Client: The target is a YdhG-like domain-containing protein from Actinomycetota.

Target sequence: MPRTVIDDYLDTVAPVPRATLEKLRQDLHSLLPGVEECISYGLPAFRHDGVVLAAFAAGKQFCSYYPMSGSVLSRIPEAERFEQTKGSLHFDHDRPLPKALVKKMVNERRRIELEKRAKRVKK

Starting nanobody: QVQLQESGGGLVQAGGSLRLSCAASGSIADLEITDWDRQAPGKQRELVATIFRDGNTNYADSVKGRFTISRDNAKNTVYLQMNSLKPEDTAVYYCNAVYFDDDDDLHDYWGQGTQVTVSS

A model of the two together, with the target as the first chain:
């Protein structure tokens, strides 16, 4: 795979969180065949069919997953055991997110976007 | 609707310091993501620094160690402390704020910009 902006980002991350985020990166590609890597709002991010569905970052004390919608995390019971804000889910530098949880977050983000597209057509 | 007001720009000698402020007004309580971008004449706009509601920050390589982004959540205000300024930092600096709207979508707003001029 050609080098991308996410490779540039990950080169700046310490080895342990780098490996954790690389696992997340690989899971996102598995869940979203053909997904495009990009920068959105200053974050390494994943765009599918013109919509940014996920982003992530390594912080000093934890990694963060950004579902790119304020409605996602509250609809996923499995997310409740993680520290979070309305728009971010925190996980330890050495504890990759379970792929099943990533799948749920991505799917909920996609469902919200499809609902909003349907509302725009009806208007 | 959110409106952004930048302040703190001006003329400064190389090696000097400035602090930029970006105050948000309108219907939001907190900023989810705040960026400072800059655009020098004839150049494309570039990302300088980012701060997230959860405390994460990112910086462009050209400003690391010299600039610090910070946030006052009670005032919905974000600051950019610029130290050890160089002539190449001369640009119009723009604040960009991102929040969740009533539909929980990310929505971004831009200020009008503040000029920073660093003389040798």
């Amino acid at each position: 795979m050609p080098r991308t902006v996410i490779d540039d980002y990950l080169d700046t991350v310490a080895p342990v969180p780098r490996a954790t985020l690389e696992k997340l990166r690989q899971d996102l590609h598995s869940l979203l065949p053909g997904v495009e890597e990009c920068i959105s709002y200053g974050l390494p991010a994943f765009r599918h069919d013109g919509v940014v569905l996920a982003a992530f970052a390594a912080g000093k004390q934890f990694c963060s997953y950004y579902p790119m919608s304020g409605s996602v995390l509250s609809r996923i019971p499995e997310a409740e055991r993680f520290e979070q804000t309305k728009g971010s889910l925190h996980f330890d530098h050495d504890r990759p997110l379970p792929k099943a949880l990533v799948k749920k977050m991505v799917n909920e983000r996609r469902r919200i976007e499809l609902e909003k597209r349907a509302k725009r057509v009806k208007k | 609707q959110v409106q952004l007001q930048e302040s703190g720009g001006g003329l400064v000698q190389a090696g000097g310091s400035l602090r930029l402020s970006c105050a948000a007004s309108g219907s939001i309580a907190d900023l989810e993501i705040t960026d400072w971008d800059r655009q020098a004449p004839g150049k494309q706009r570039e990302l300088v620094a980012t701060i997230f509601r959860d405390g994460n920050t990112n910086y462009a390589d050209s400003v690391k160690g010299r600039f610090t982004i910070s946030r006052d959540n009670a005032k919905n205000t974000v600051y950019l402390q610029m130290n050890s300024l160089k002539p190449e930092d001369t640009a119009v600096y723009y604040c960009n704020a991102v929040y969740f709207d009533d539909d929980d979508d990310l929505h971004d707003y831009w200020g009008q910009g503040t000029q920073v001029t660093v003389s040798s």

Consultant: All structures and outcomes here are computed predictions, and none has been checked by experiment.

Client: Numbering sequentially along each chain, what does Ile33Thr/Phe100His do in the first round?

Consultant: It ranks far worse than the start. Binder Ile33 in CDR1 rests on target Tyr41, and binder Phe100 in CDR3 lies against the target's loop residues Ser69, Gly70, Lys86 and Gly87. The variant has no reliable pose. Both substitutions add polarity, which may spoil that packing.

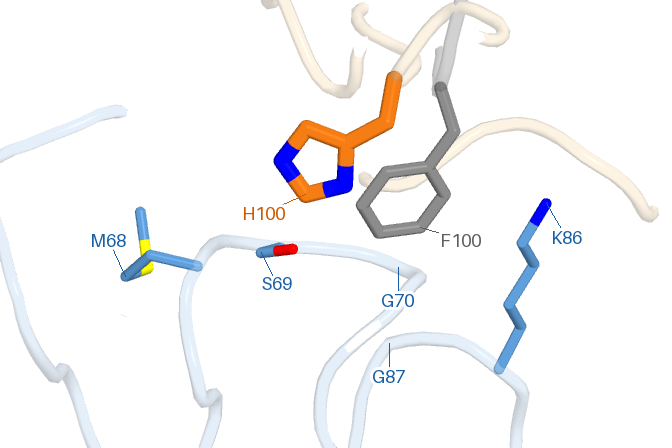
Phe100His is shown near target Ser69, Gly70, Lys86 and Gly87, with the old side chain gray, the new one orange and the target's residues blue. Only one of the repeated predictions is pictured each time, with dashes for its possible hydrogen bonds; the text goes by what most predictions agree on, which may be fewer bonds.

Client: What about Asn56Asp/Leu106Ser?

Consultant: Far worse too. In the starting binder, CDR2's Asn56 hydrogen-bonds to target Ser64 and Tyr66, while CDR3's Leu106 leans on target Tyr41. The variant cannot be placed with confidence. Aspartate lacks the amide's hydrogen-bond donor and serine lacks leucine's nonpolar bulk, so either could be responsible.

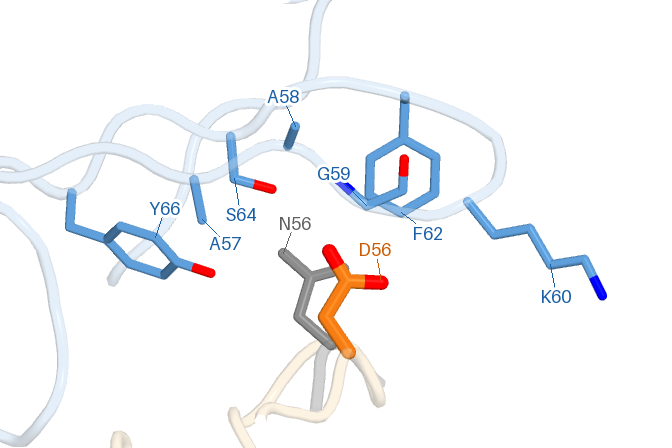
Asn56Asp is laid onto the earlier design's pose, near target Phe62, Ser64 and Tyr66.

Client: And Asp103Phe/Asp104Asn/Asp105Asn/Leu106Ala, all in CDR3?

Consultant: That ranks worse. The binder's Asp104 and Asp105 form salt bridges with target Lys86 and Lys116 respectively, and its Asp103 backbone bonds to that same Lys116. Removing the charges and shortening the leucine plausibly costs grip, though the new pose is too uncertain to tell.

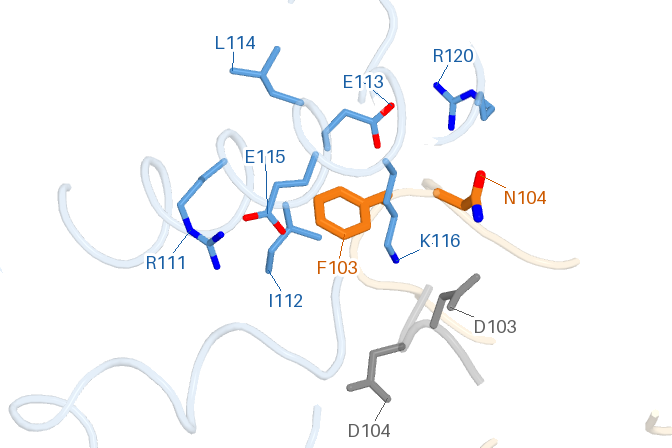
Asp104Asn and Asp103Phe are overlaid on the earlier pose, with target Glu115, Lys116 and Arg120.

Client: How does Phe100Leu/Asp103Gln/Asp104Glu/Asp105Trp fare?

Consultant: It ranks far worse, so the start remains the working design. No dependable pose emerges. The binder keeps a negative charge at 104, but loses its ring at 100 and the acid facing target Lys116. These effects can't be separated.

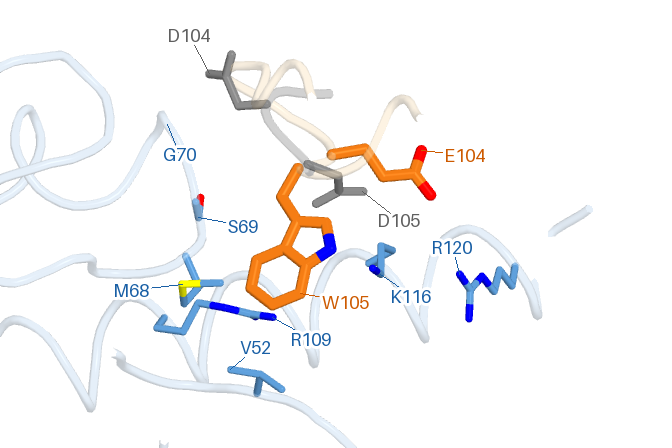
Asp105Trp and Asp104Glu appear with target Met68, Ser69, Gly70 and Lys116.

Client: What comes of Phe52Met/Asn56Gln in CDR2?

Consultant: This pair ranks far better and becomes the working design. Binder Met52 keeps the phenylalanine's contacts with target Leu43 and Tyr66. Binder Gln56 gives up the bond to target Tyr66 but retains Ser64, packs against Ala57 and Ala58, and hydrogen-bonds to the backbone of Gly59 and Phe62. Its extra methylene probably supplies the reach, although the methionine may share the credit. The binder's Leu47 and Thr50 also settle against target Gly42.

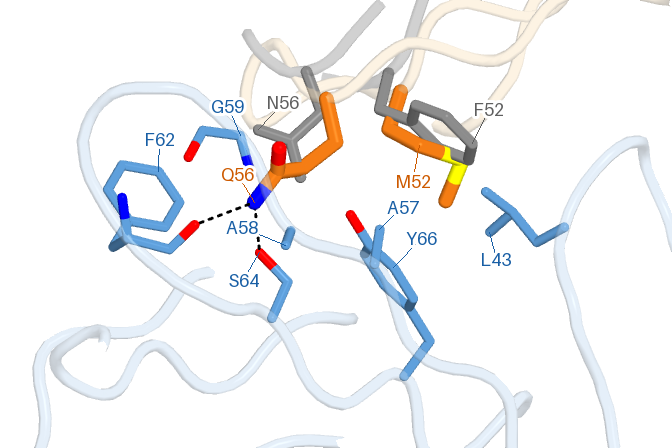
Asn56Gln and Phe52Met are drawn with target Leu43, Ala57, Gly59, Phe62 and Tyr66.

Client: Where does Asn58Leu/Asp105Gly land?

Consultant: It ranks far worse than the new working design. Binder Asn58, in CDR2, touches target Tyr9 and bonds to the backbone of target Gly42. Leucine's side chain can't make that bond, while glycine removes the bridge to target Lys116 and may loosen CDR3. Without a trustworthy pose, these remain guesses.

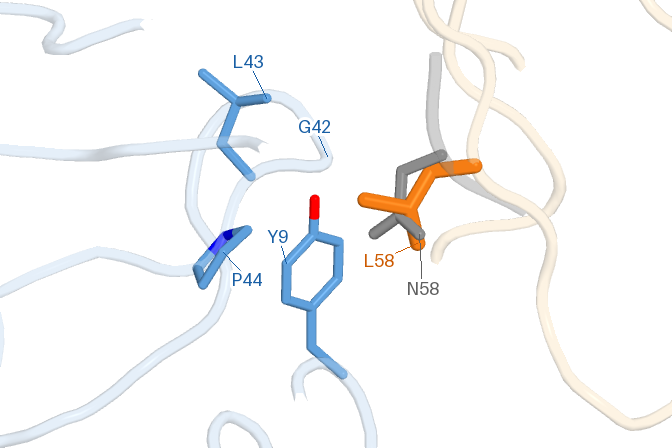
Asn58Leu is shown beside target Tyr9, Gly42, Leu43 and Pro44.

Client: And Ile33Met/Phe100Arg?

Consultant: Again the ranking is far worse, with no clear placement. Arginine puts a positive charge where the binder's ring meets target Lys86, which could be repulsive. Methionine may also fit target Tyr41 less well than a branched side chain.

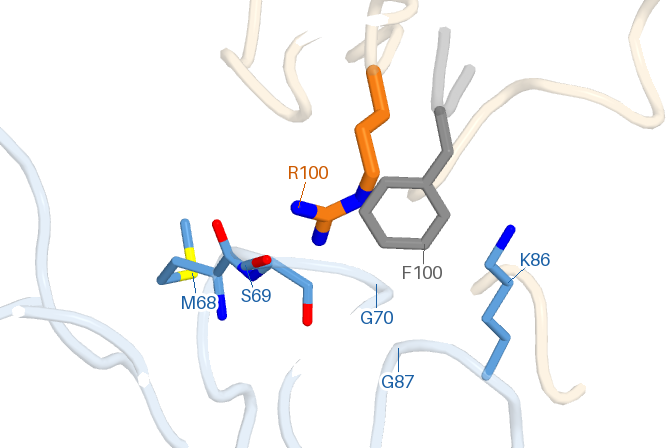
Phe100Arg appears with target Ser69, Gly70, Lys86 and Gly87.

Client: What happens with Asp35Trp/Asn58Phe?

Consultant: The design ranks far better, and both substitutions carry forward. In the binder's CDR1, Asp35 only grazes target Tyr41, whereas Trp35 lies against both Tyr41 and Gly42. Binder Phe58 loses the bond to target Gly42 but keeps Tyr9 and adds Leu43, Pro44 and Ala57. The rings probably cover nonpolar surface that the small polar residues leave open, though neither is tested alone.

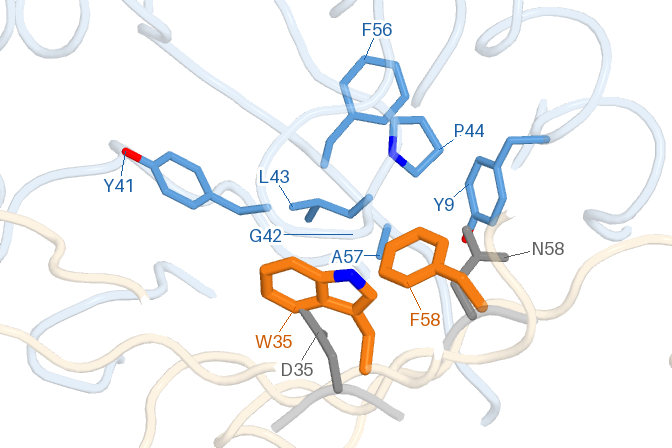
Asn58Phe and Asp35Trp are shown with target Tyr9, Tyr41, Gly42, Leu43 and Pro44.

Client: How about Phe100Tyr/Asp103Pro?

Consultant: That round ranks far worse. Binder Tyr100 touches target Met68 and Ser69, losing Gly70, Lys86 and Gly87. Binder residue 103 merely brushes target Ser71 before and after. The added hydroxyl may displace the ring, or proline may reshape the loop.

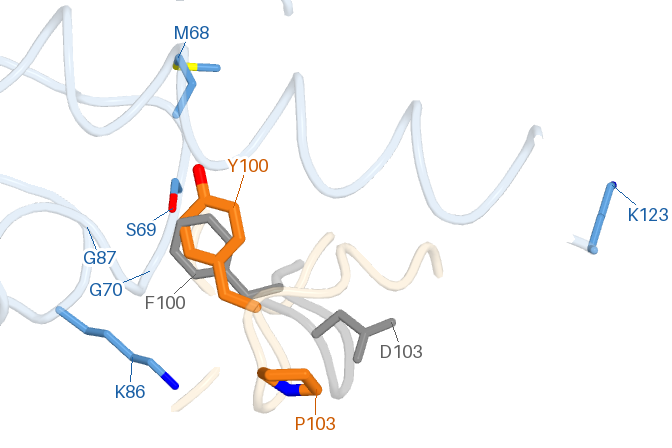
Phe100Tyr and Asp103Pro are drawn with target Met68, Ser69, Gly70 and Lys86.

Client: What does Asp30Asn/Arg53Lys/Val98Ala/Tyr99Val do?

Consultant: It ranks better, and all four join the working design. The binder's positions 30 in CDR1, 53 in CDR2 and 99 in CDR3 make no lasting target contact in either form. Its Ala98 touches target Tyr41 as valine does, and its Leu106 gains a backbone hydrogen bond to that tyrosine. Smaller side chains might let CDR3 settle differently, but the contacts don't reveal which substitution helps.

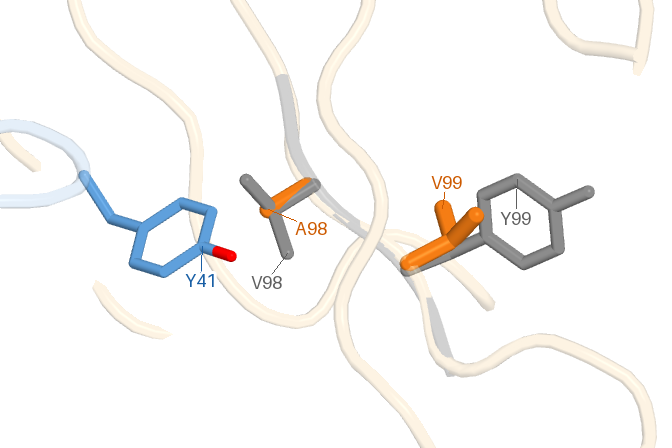
Val98Ala and Tyr99Val are shown with target Tyr41.

Client: And Asp54Asn/Asp104Tyr?

Consultant: Far worse. Binder Asp54, in CDR2, hydrogen-bonds to Ser64, Tyr66 and His90 on the target's strands. Binder Asp104 bonds to target Gly70 and Ser71 and pairs with Lys86. With both acids gone there is no convincing pose, suggesting that at least one matters.

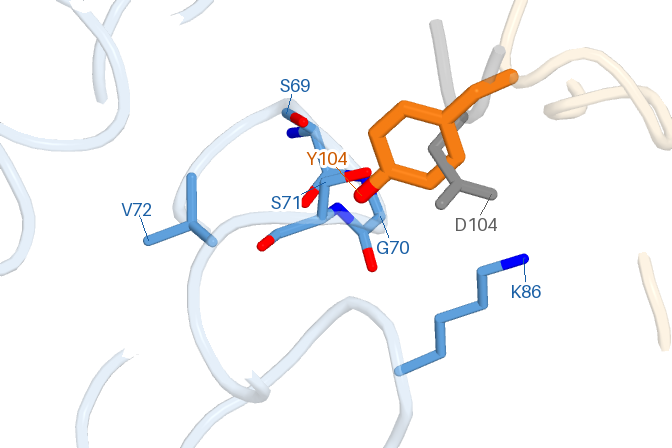
Asp104Tyr is laid onto the earlier design's pose, beside target Gly70, Ser71 and Lys86.

Client: How does Ile33Val/Asp105Ala compare?

Consultant: It ranks about level, so the working design stays. Binder Val33 still meets target Tyr41, while binder Ala105 loses the salt bridge and hardly reaches target Lys116. That bridge seems dispensable here, although new bonds from binder Thr50 and Asp108 to target Tyr41 may offset its loss.

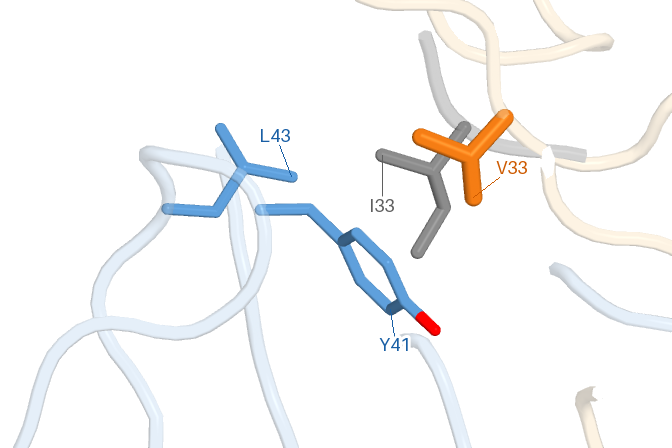
Ile33Val appears beside target Tyr41 and Leu43.

Client: What about Asp54Tyr/Asp103Asn?

Consultant: This one ranks far worse. Binder Tyr54 touches target Thr85 and forfeits the bonds to Ser64, Tyr66 and His90. Nearby, binder Gln56 loses its hold on target Ala57, Ala58 and Gly59. The ring is probably too large for this polar site, and a backbone bond from binder Asn103 to target Lys116 doesn't rescue the pair.

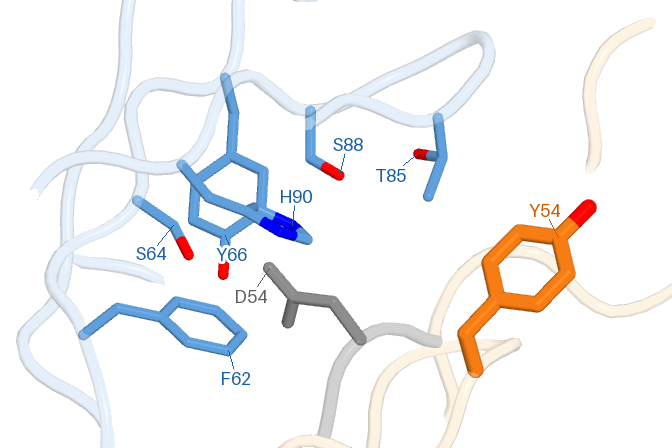
Asp54Tyr is shown with target Ser64, Tyr66, Thr85 and His90.

Client: What is the result of Thr50Ser/Phe100Glu/Asp103Asn/Leu106Arg?

Consultant: A far worse ranking. Binder Glu100 bonds to the backbone of target Gly70 but loses the packing against Lys86 and Gly87. Binder Arg106 still touches target Tyr41, without the backbone bond or the Met68 contact. In CDR2, binder Ser50 switches its bond from target Gly42 to Tyr41, while binder Asn103 makes little contact. Charged side chains seem poor replacements for the nonpolar ones.

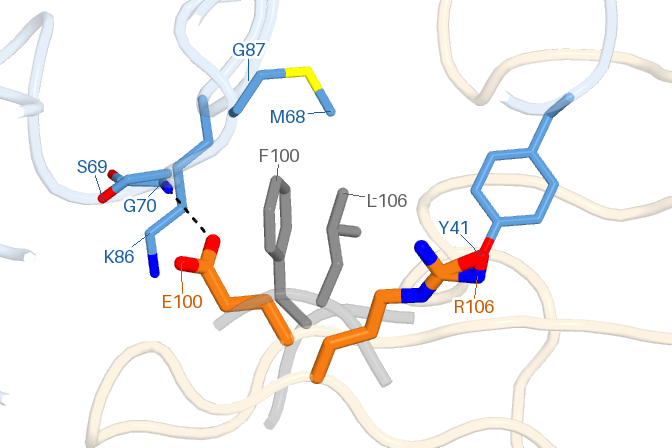
Phe100Glu and Leu106Arg are drawn with target Tyr41, Met68, Gly70 and Lys86.

Client: And Thr50Ser/Phe100Met?

Consultant: It ranks worse. This time binder Ser50 keeps the bond to target Gly42, but lacks threonine's packing there. Binder Met100 holds target Gly70 and Lys86 while losing Ser69 and Gly87. A flat ring probably covers these glycine-containing loops more fully, though the missing threonine methyl may also count.

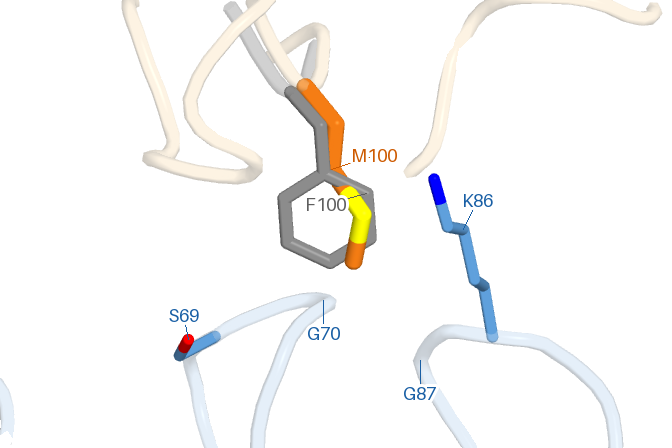
Phe100Met appears with target Ser69, Gly70, Lys86 and Gly87.

Client: How does Thr50Asn/Asp104His turn out?

Consultant: Worse than the working design. Binder His104 keeps the backbone bond to target Gly70, but loses the bond to Ser71 and trades the Lys86 salt bridge for a hydrogen bond. Binder Asn50 bonds to the backbone of target Tyr41 instead of Gly42, and the binder's Trp35 and Leu47 also leave that glycine. Either site could explain the drop.

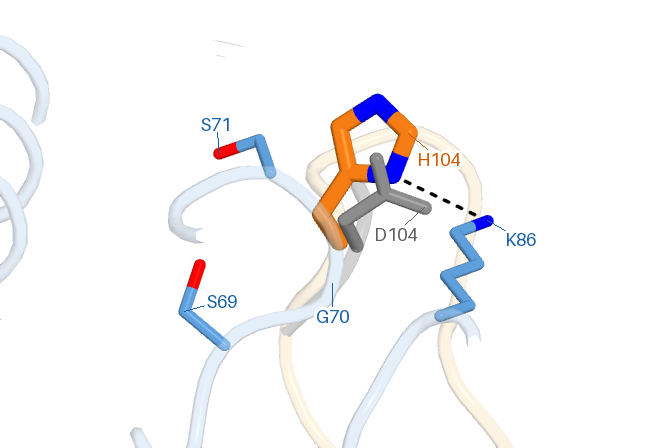
Asp104His is shown near target Gly70, Ser71 and Lys86.

Client: What about Phe100Pro/Asp104Asn/Leu106Ile/Asp108Gly?

Consultant: That CDR3 combination ranks far worse. Binder Pro100 scarcely reaches target Gly87, and binder Asn104 bonds to target Ser69 and Ser71 with no salt bridge. At target Tyr41, binder Ile106 loses its backbone bond and binder Gly108 most of its contact. Even binder Asp54 lets go of target Ser64 and Tyr66, suggesting that the disturbance spreads to CDR2.

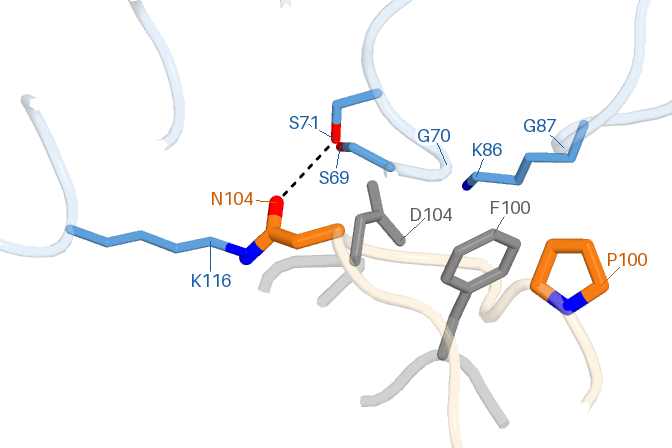
Asp104Asn and Phe100Pro are drawn with target Ser69, Ser71, Lys86 and Gly87.

Client: Which design is best overall?

Consultant: The one carrying Asp30Asn/Asp35Trp/Phe52Met/Arg53Lys/Asn56Gln/Asn58Phe/Val98Ala/Tyr99Val. It ranks far better than the start, and its interface is predicted with confidence.

Final sequence: QVQLQESGGGLVQAGGSLRLSCAASGSIANLEITWWDRQAPGKQRELVATIMKDGQTFYADSVKGRFTISRDNAKNTVYLQMNSLKPEDTAVYYCNAAVFDDDDDLHDYWGQGTQVTVSS

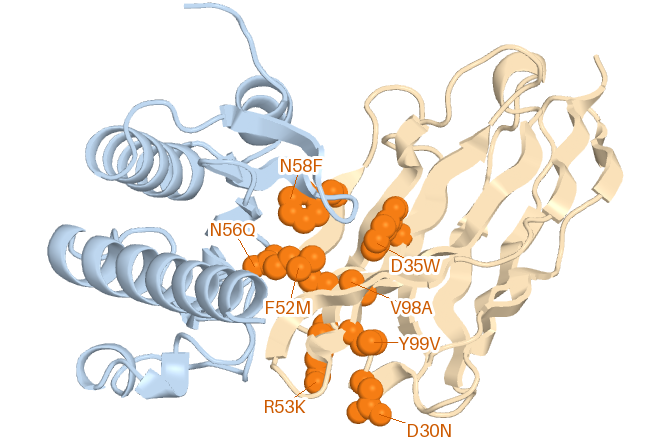
The whole final complex shows the target in pale blue and the binder in pale orange, with side chains that differ from the start as orange spheres.

Client: So what does this target want from a binder?

Consultant: The predictions favor nonpolar cover on and around the target's Tyr41 and Gly42 loop. The binder supplies it with Trp35, Leu106, a branched residue at 33 and a small one at 98, while its Thr50 bonds to the loop's backbone. Alongside, binder Phe58 covers target Tyr9, Leu43 and Pro44, and binder Met52 meets target Leu43 and Tyr66.

Around the target's Ser64, they favor polar groups of suitable length: a short aspartate at binder 54 and a longer glutamine at 56. In CDR3, they favor binder Phe100 across the target's Gly70 and Gly87 loops, and binder Asp104 opposite target Lys86. The acid at binder 105 looks less important.

They disfavor replacing the binder's Phe100, Asp54, Asp104, Thr50 or Leu106, since every such variant ranks worse, even with chemically similar residues. Those substitutions always come with others, so the case for any single position remains an inference.